The target was a bacterial DUF5069 domain-containing protein, with the sequence: MDLRTSRPRSPYATVGGIRFLPRTIDKMRAHLSGTAGDYVAHTGASRTIFRLFGISSGTFEEIVKANQTDEEILVALMGVKKLTPAEIDRFSNGLFMRVACWWLRNDCDPS

The starting nanobody, numbered sequentially along its chain, was: QVQLVESGGGLVQAGDSLRLSCAASGRTDSIGSMGWFRQAPGKERERVASILILFGTTDYADSVKGRFTISRDNAKRTLYLQMNTLKPEDTAVYYCAAGDFDRYPYWGQGTQVTVSS

Backbone model:
């Protein structure tokens, strides 16, 4: 994905119920391809995903590099720290995520 | 259009303190985050510290925790980096950056910090 000429998935999108995770993956894929443009994959709101799983941004990068699909990435992440449905719900529907998603609502791929 | 201008860099001795400033001007009403990044010769640019404007949430690189403090004066639209207990490893060009939760499209020209032992 080339984020110099397109936008990442909606901040509202989910993988495994985890909001923002598809967007975070898009930014990291673009970073790995050298096509992230102004988007940051290792800092900013992406750090909320890293904190959720208790990993570094470098560990997340390696997981994205080693896996081809969002579902494979989620499996790898859950292998590091298994999240309960309650933890996923608190993260995805919490105040920070609601505000971040609203702020970014128009900066996304319309599909 | 946002313009960022850094100041406060210089040559100091190990153990000294410096305070960097970043003045923001232009259309700053859409800025959701600001941060300090640095780049030493031959190395990749790295995040030093960042602040989410709406929440006041700060974040620091492990190498600077406890020594550096990021802060912002909303009235003056100025971002600060207080750098205490400076080490030779802190030698770099320091950049102010601004953007939203996901992007830093706006960057200053940088200010040199040199820490001699």
């Amino acid at each position: 994905m080339d984020l110099r000429t397109s936008r990442p998935r909606s901040p509202y999108a989910t993988v495994g119920g985890i909001r923002f995770l598809p967007r975070t993956i898009d930014k990291m894929r673009a970073h790995l391809s050298g096509t992230a443009g102004d988007y940051v994959a290792h800092t900013g709101a992406s750090r909320t995903i890293f904190r959720l799983f208790g990993i570094s941004s470098g560990t997340f990068e390696e997981i994205v590099k080693a896996n081809q699909t969002d579902e494979e990435i989620l499996v790898a992440l859950m292998g590091v720290k298994k999240l309960t449905p309650a933890e996923i719900d608190r993260f995805s529907n919490g105040l920070f995520m609601r505000v971040a998603c609203w702020w970014l609502r128009n900066d996304c791929d319309p599909s | 259009q946002v313009q960022l201008v850094e100041s406060g860099g210089g040559l100091v001795q190990a153990g000294d303190s410096l305070r960097l400033s970043c003045a923001a001007s232009g259309r700053t009403d859409s800025i959701g985050s600001m941060g300090w990044f640095r780049q030493a010769p031959g190395k990749e640019r790295e995040r030093v510290a960042s602040i989410l404007i709406l929440f006041g949430t700060t974040d620091y690189a492990d190498s600077v925790k406890g020594r550096f403090t990021i802060s912002r004066d909303n009235a003056k639209r100025t971002l600060y980096l207080q750098m205490n207990t400076l080490k030779p490893e802190d030698t770099a060009v320091y950049y102010c950056a601004a953007g939203d939760f996901d992007r830093y499209p706006y960057w200053g020209q940088g200010t040199q910090v040199t820490v001699s032992s």

All structures and binding effects reported here came from computation rather than measurement.

The first trial made L52N in CDR2 and R103Y in CDR3, which were predicted to hurt binding severely. Binder L52 had rested against target F96, and R103 against target D38 and Y39. The variant could not be placed reliably on the target. A polar amide beside a phenyl ring, or the loss of a positive charge near an aspartate, could have been responsible.

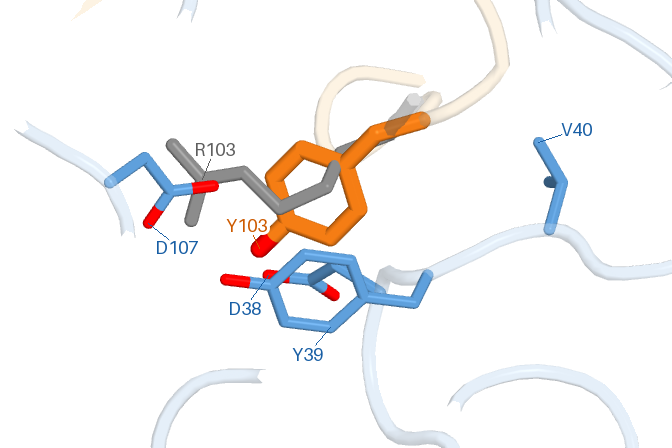
R103Y, overlaid on the earlier pose near target D38, Y39, V40 and D107, with the old side chain gray, the new one orange and the target blue. The close-ups each come from a single predicted structure, whose polar contacts are dashed; only those that persist from model to model count as bonds in the text.

The next trial combined G32K in CDR1, F55Y, D59R and D100G, likely giving a far poorer binder than the current lead. Binder G32 had grazed target W103, F55 had covered target F96 and V99, and D100 had sat near the like-charged target D107. D59R replaced a salt-bridge partner of target R47 with a potentially repulsive charge, although no dependable binding mode emerged to confirm this explanation.

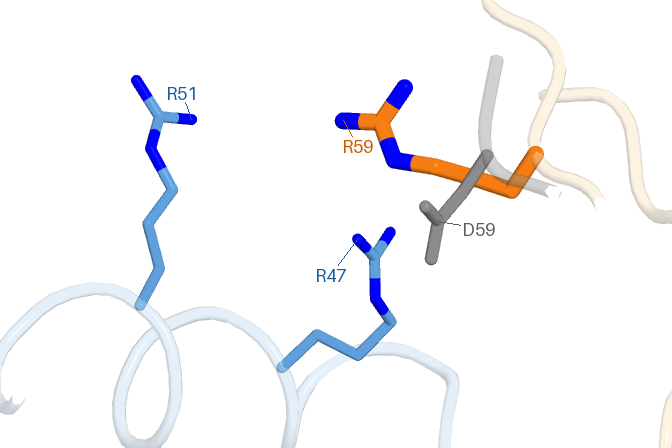
D59R with target R47 and R51.

With F101M and D102P installed, the binder was predicted to be greatly inferior, and its placement was uncertain. Binder F101 had contacted target F96, A100 and W103 and formed a backbone hydrogen bond with A45. Binder D102 had made salt bridges to target R23 and K27 and a backbone hydrogen bond with V40. Methionine lacks the aromatic ring, and proline has neither a charge nor a backbone NH.

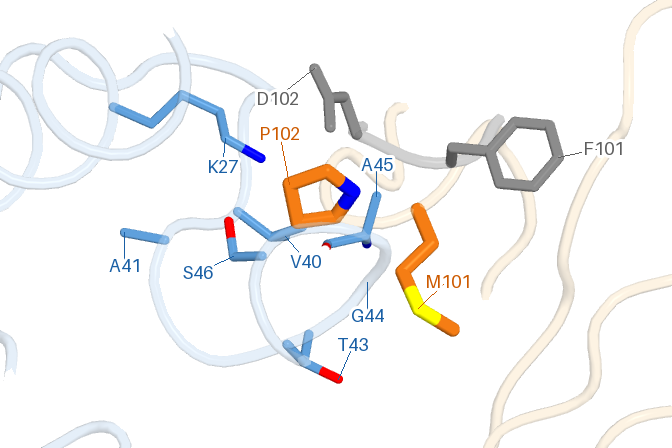
D102P and F101M, overlaid on the earlier pose near target K27, V40 and A45.

G32A and R103K together appeared to help binding in the prediction. The methyl group of binder A32 turned a marginal contact with target W103 into proper packing. K103 kept the contacts with target D38 and Y39 and added a salt bridge to D107, despite lying near the positive R23. Either gain could have contributed, and both mutations entered the current lead.

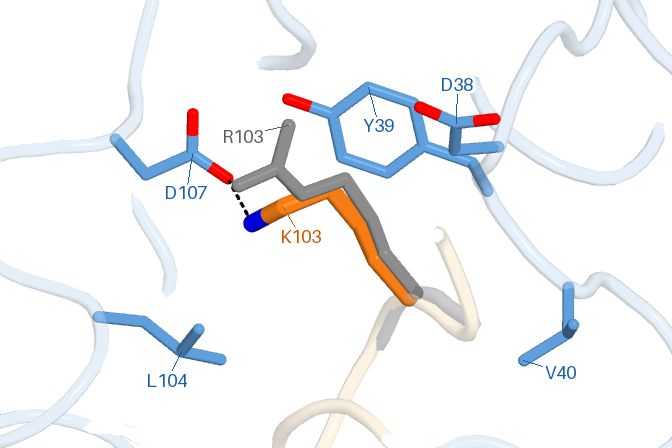
R103K with target D38, Y39, V40, L104 and D107.

A32L with D102Y was expected to bind far more poorly than the current lead, and no clear complex was obtained. Leucine added bulk where binder A32 already met target W103. Tyrosine put a large neutral ring where D102 had paired with target R23 and K27, so crowding and lost charge pairing were both plausible causes.

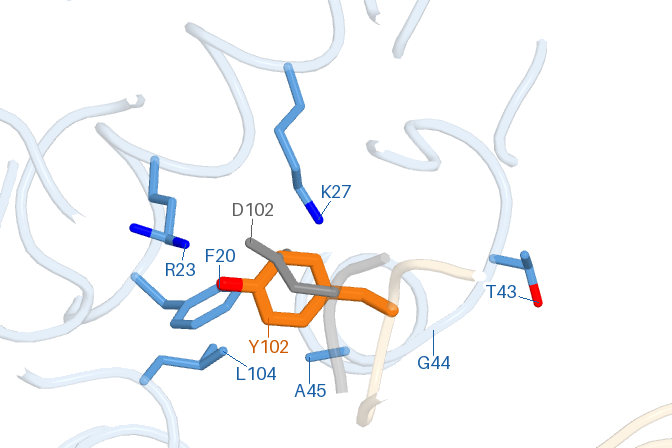
D102Y, overlaid on the earlier pose near target F20, R23, K27 and L104.

Carrying D102M and Y104L, the binder was predicted to be much inferior, again without a trustworthy orientation. Methionine could not replace the salt bridges of binder D102. Binder Y104 had lain against target V40 and formed a backbone hydrogen bond with D38; leucine could in principle keep that bond but offered no ring.

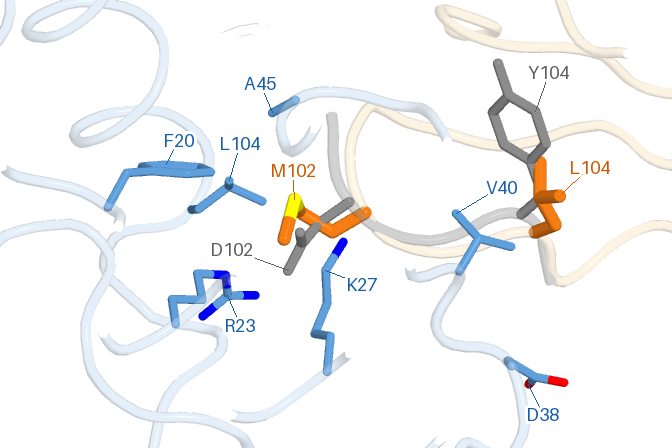
D102M and Y104L with target R23, K27, D38 and V40.

A32H and Y104K were computed to hurt binding. Binder H32 still met target W103, while K104 kept the backbone bond to target D38 and gained a salt bridge with it, but lost the V40 contact. Elsewhere, binder I53 and L54 reached target W103, F55 left target F96, D59 lost its packing against target R47, and binder R27 approached the like-charged target R7. The new salt bridge apparently did not offset these rearrangements.

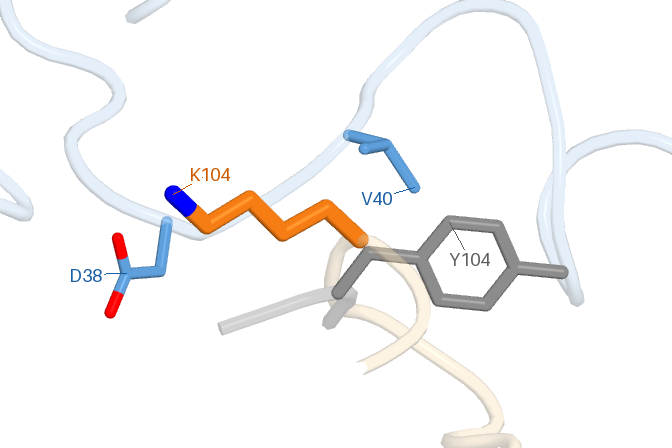
Y104K with target D38 and V40.

D59E with P105W likely produced a far poorer binder than the current lead, one the prediction could not position with confidence. Glutamate preserved the charge that binder D59 had presented to target R47, but on a longer side chain. Tryptophan replaced the compact, rigid P105 beside target D38 and may have disturbed the shape of CDR3.

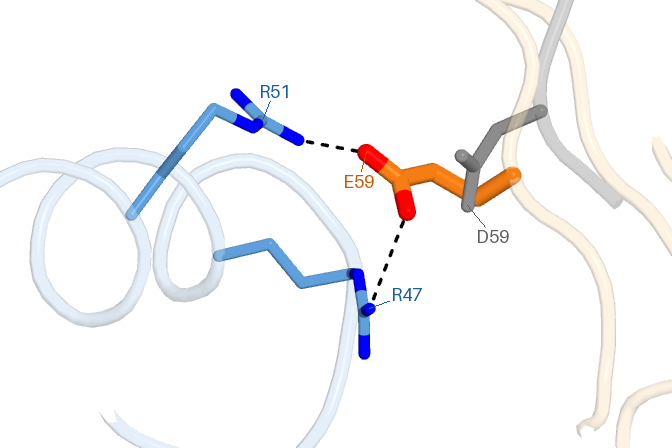
D59E with target R47 and R51.

With S30D and F101R in place, the modelled binder was much inferior and had no well-defined binding mode. Binder S30 had only brushed target W103. The more evident mismatch was arginine at binder position 101, which brought a charge to the nonpolar surface of target F96, A100 and W103.

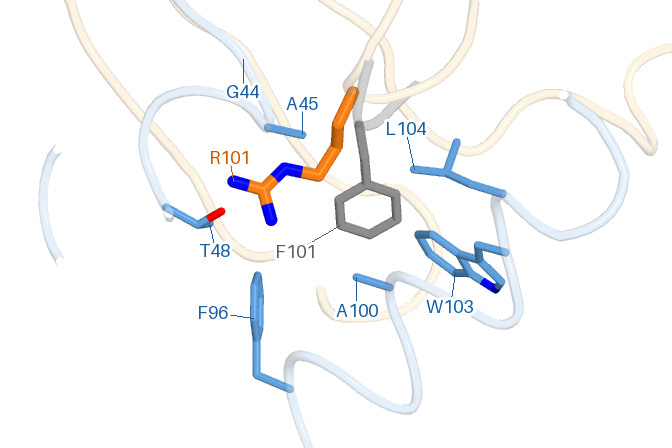
F101R with target A45, F96, A100, W103 and L104.

F101Y and K103Y were predicted to damage binding heavily, leaving the complex unresolved. The first mutation added a hydroxyl to the ring facing target F96, A100 and W103. The second removed the charge behind the salt bridge to target D107. This trial could not separate their effects.

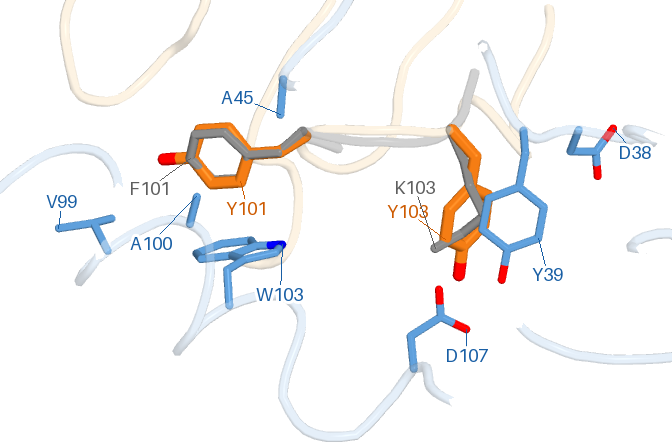
F101Y and K103Y with target D38, Y39, A45, W103 and D107.

The combination of I31V, L52K, D100T and K103Y was expected to bind far less well than the current lead, and it yielded no credible pose. Binder I31 had been marginal to target W103, and D100 had contacted target L104. L52K put a charge where leucine had met target F96, while K103Y gave up the D107 salt bridge. All three variants with tyrosine at 103 had fared badly, though each carried other mutations.

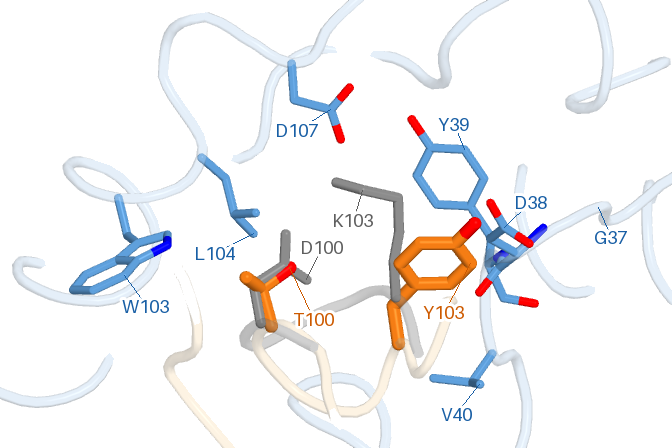
K103Y and D100T, overlaid on the earlier pose near target D38, Y39, L104 and D107.

With S30T and L52I installed, the binder was predicted to be superior. Binder T30 remained at the fringe of target W103, and I52 contacted target F96 as leucine had. These unchanged contacts did not explain the gain, although isoleucine preserved the nonpolar character that asparagine and lysine had removed. Both mutations were carried forward.

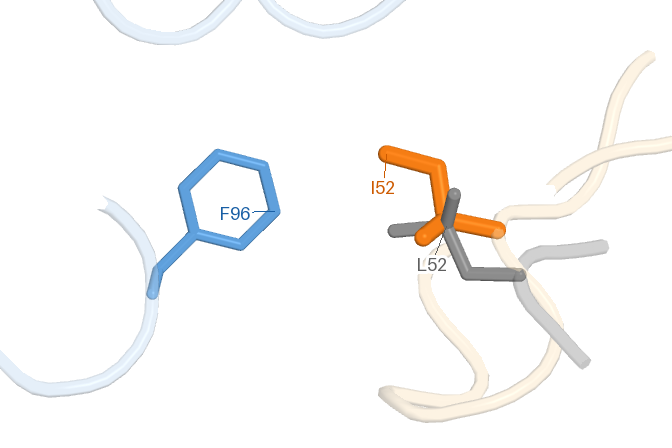
L52I with target F96.

I31V, L54R, T57L and F101Y jointly seemed to help predicted binding. Binder V31 stayed peripheral, while R54 made fuller contact with target V99 than leucine had. Unlike threonine, L57 engaged the target steadily, lying against F96 and forming a backbone hydrogen bond to R47. Y101 kept the contacts of phenylalanine and added target V99. Binder I52 also reached target G44, D100 reached target W103, and an unfavorable approach between framework R47 and target R47 disappeared.

Broader coverage of the nonpolar helical surface probably helped, and all four mutations joined the current lead. Tyrosine was thus tolerated at 101, suggesting that K103Y had been the liability in their earlier pairing.

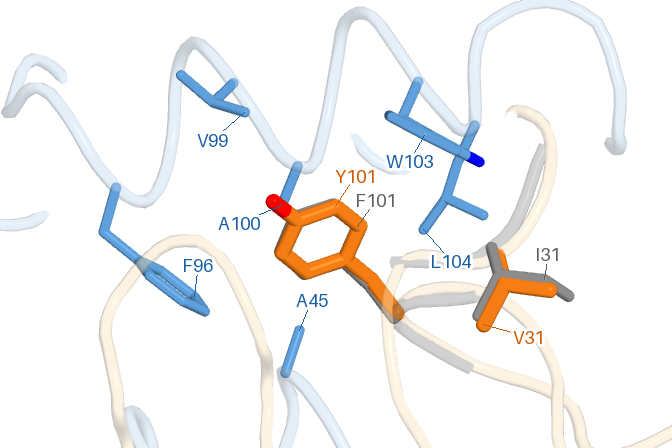
F101Y and I31V with target A45, F96, V99, A100, W103 and L104.

A32I with K103H was likely a poorer binder than the current lead. Binder I32 still contacted target W103, and H103 stayed against target D38 and Y39, but the D107 salt bridge was lost, as was the contact of binder R54 with target V99. Histidine is mostly uncharged at neutral pH, and relief from repulsion by target R23 apparently did not compensate.

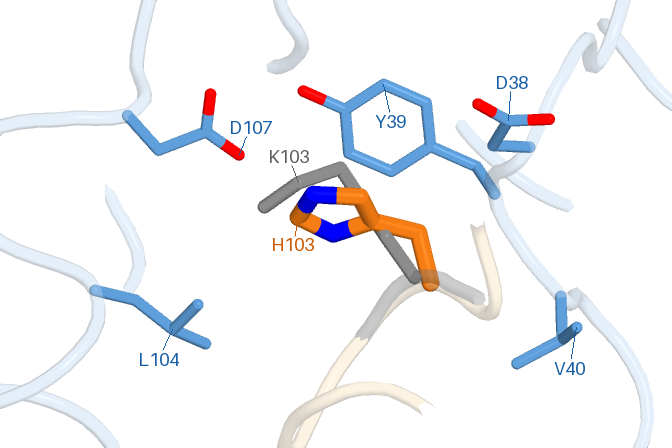
K103H with target D38, Y39, V40, L104 and D107.

Once S50M and D102N were introduced, the binder was computed to be far inferior and could not be docked convincingly. Methionine removed the hydroxyl of binder S50, which had hydrogen-bonded to target T43. Asparagine kept roughly the shape of D102 without its charge, consistent with a need for an acid opposite target R23 and K27, although no trial changed position 102 alone.

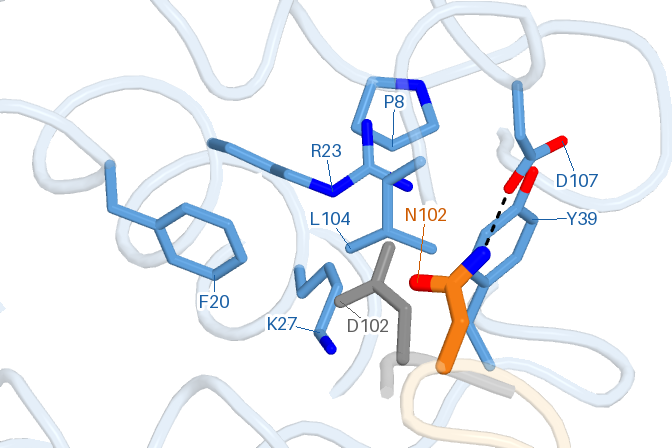
D102N with target F20, R23, K27, Y39, L104 and D107.

V31L and Y101I were predicted to weaken binding sharply. Binder L31 made no consistent target contact. I101 retained target A45, A100 and L104, including the backbone bond to A45, but lost F96, V99 and W103. Binder R54 shifted from target V99 to W103, while I52 lost target G44 and F55 lost target L95. A small branched side chain seemed unable to span the surface that the ring had covered.

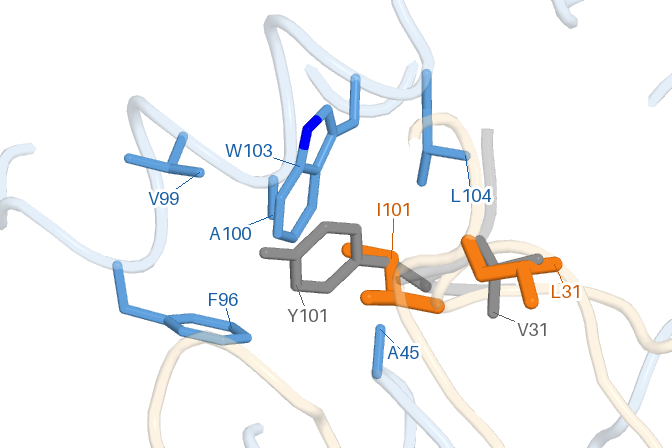
Y101I and V31L with target A45, F96, V99, A100, W103 and L104.

S50P, R54Y, T58H and Y101R likely gave a far poorer binder than the current lead, with no reliable geometry. Binder S50 had hydrogen-bonded to target T43, R54 had contacted target V99, and the T58 backbone had bonded to target R47. Proline removed the serine hydroxyl and may have distorted its strand, while arginine again put a charge at the nonpolar site of position 101.

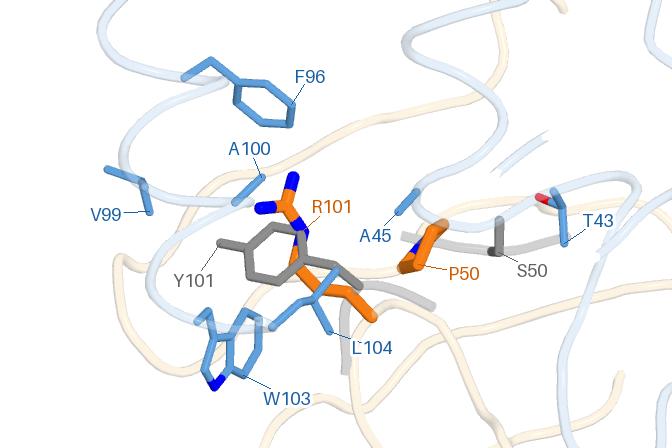
Y101R and S50P with target T43, A45, F96, V99, A100, W103 and L104.

The best design overall carried S30T, I31V, G32A, L52I, L54R, T57L, F101Y and R103K. It was predicted to bind far better than the starting nanobody, with moderate confidence in the modelled interface. Its sequence was: QVQLVESGGGLVQAGDSLRLSCAASGRTDTVASMGWFRQAPGKERERVASIIIRFGLTDYADSVKGRFTISRDNAKRTLYLQMNTLKPEDTAVYYCAAGDYDKYPYWGQGTQVTVSS

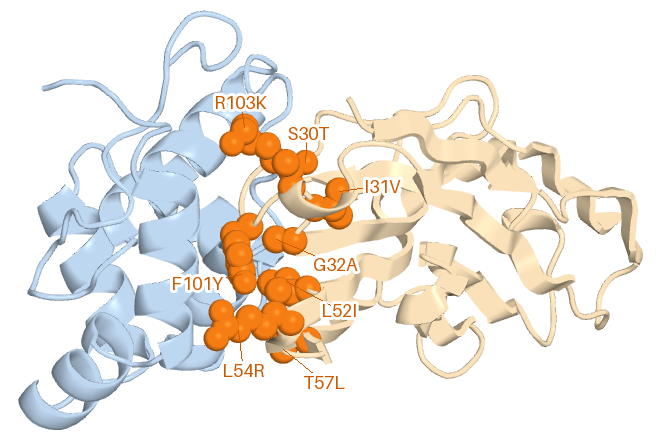
The final complex, with the target pale blue, the binder pale orange and side chains that differ from the start as orange spheres.

The predictions favored an interface built on CDR3, supported by CDR2. They preferred an aromatic ring at binder position 101, across target F96, V99, A100, W103 and L104. Next to it, they favored aspartate at 102 for target R23 and K27, lysine at 103 for target D107, and tyrosine at 104 against target V40. Backbone hydrogen bonds to target A45, V40 and D38 accompanied these side-chain contacts.

In CDR2, the favored designs presented nonpolar I52, F55 and L57 to target F96, with S50 bonding to target T43 and D59 beside target R47. In CDR1, a small alanine at 32 suited target W103. The changes to avoid were nonaromatic residues at 101, loss of charge at 102 or 103, polar residues at 52 and bulk at 32. Because every trial combined mutations, these preferences remained inferences about individual positions.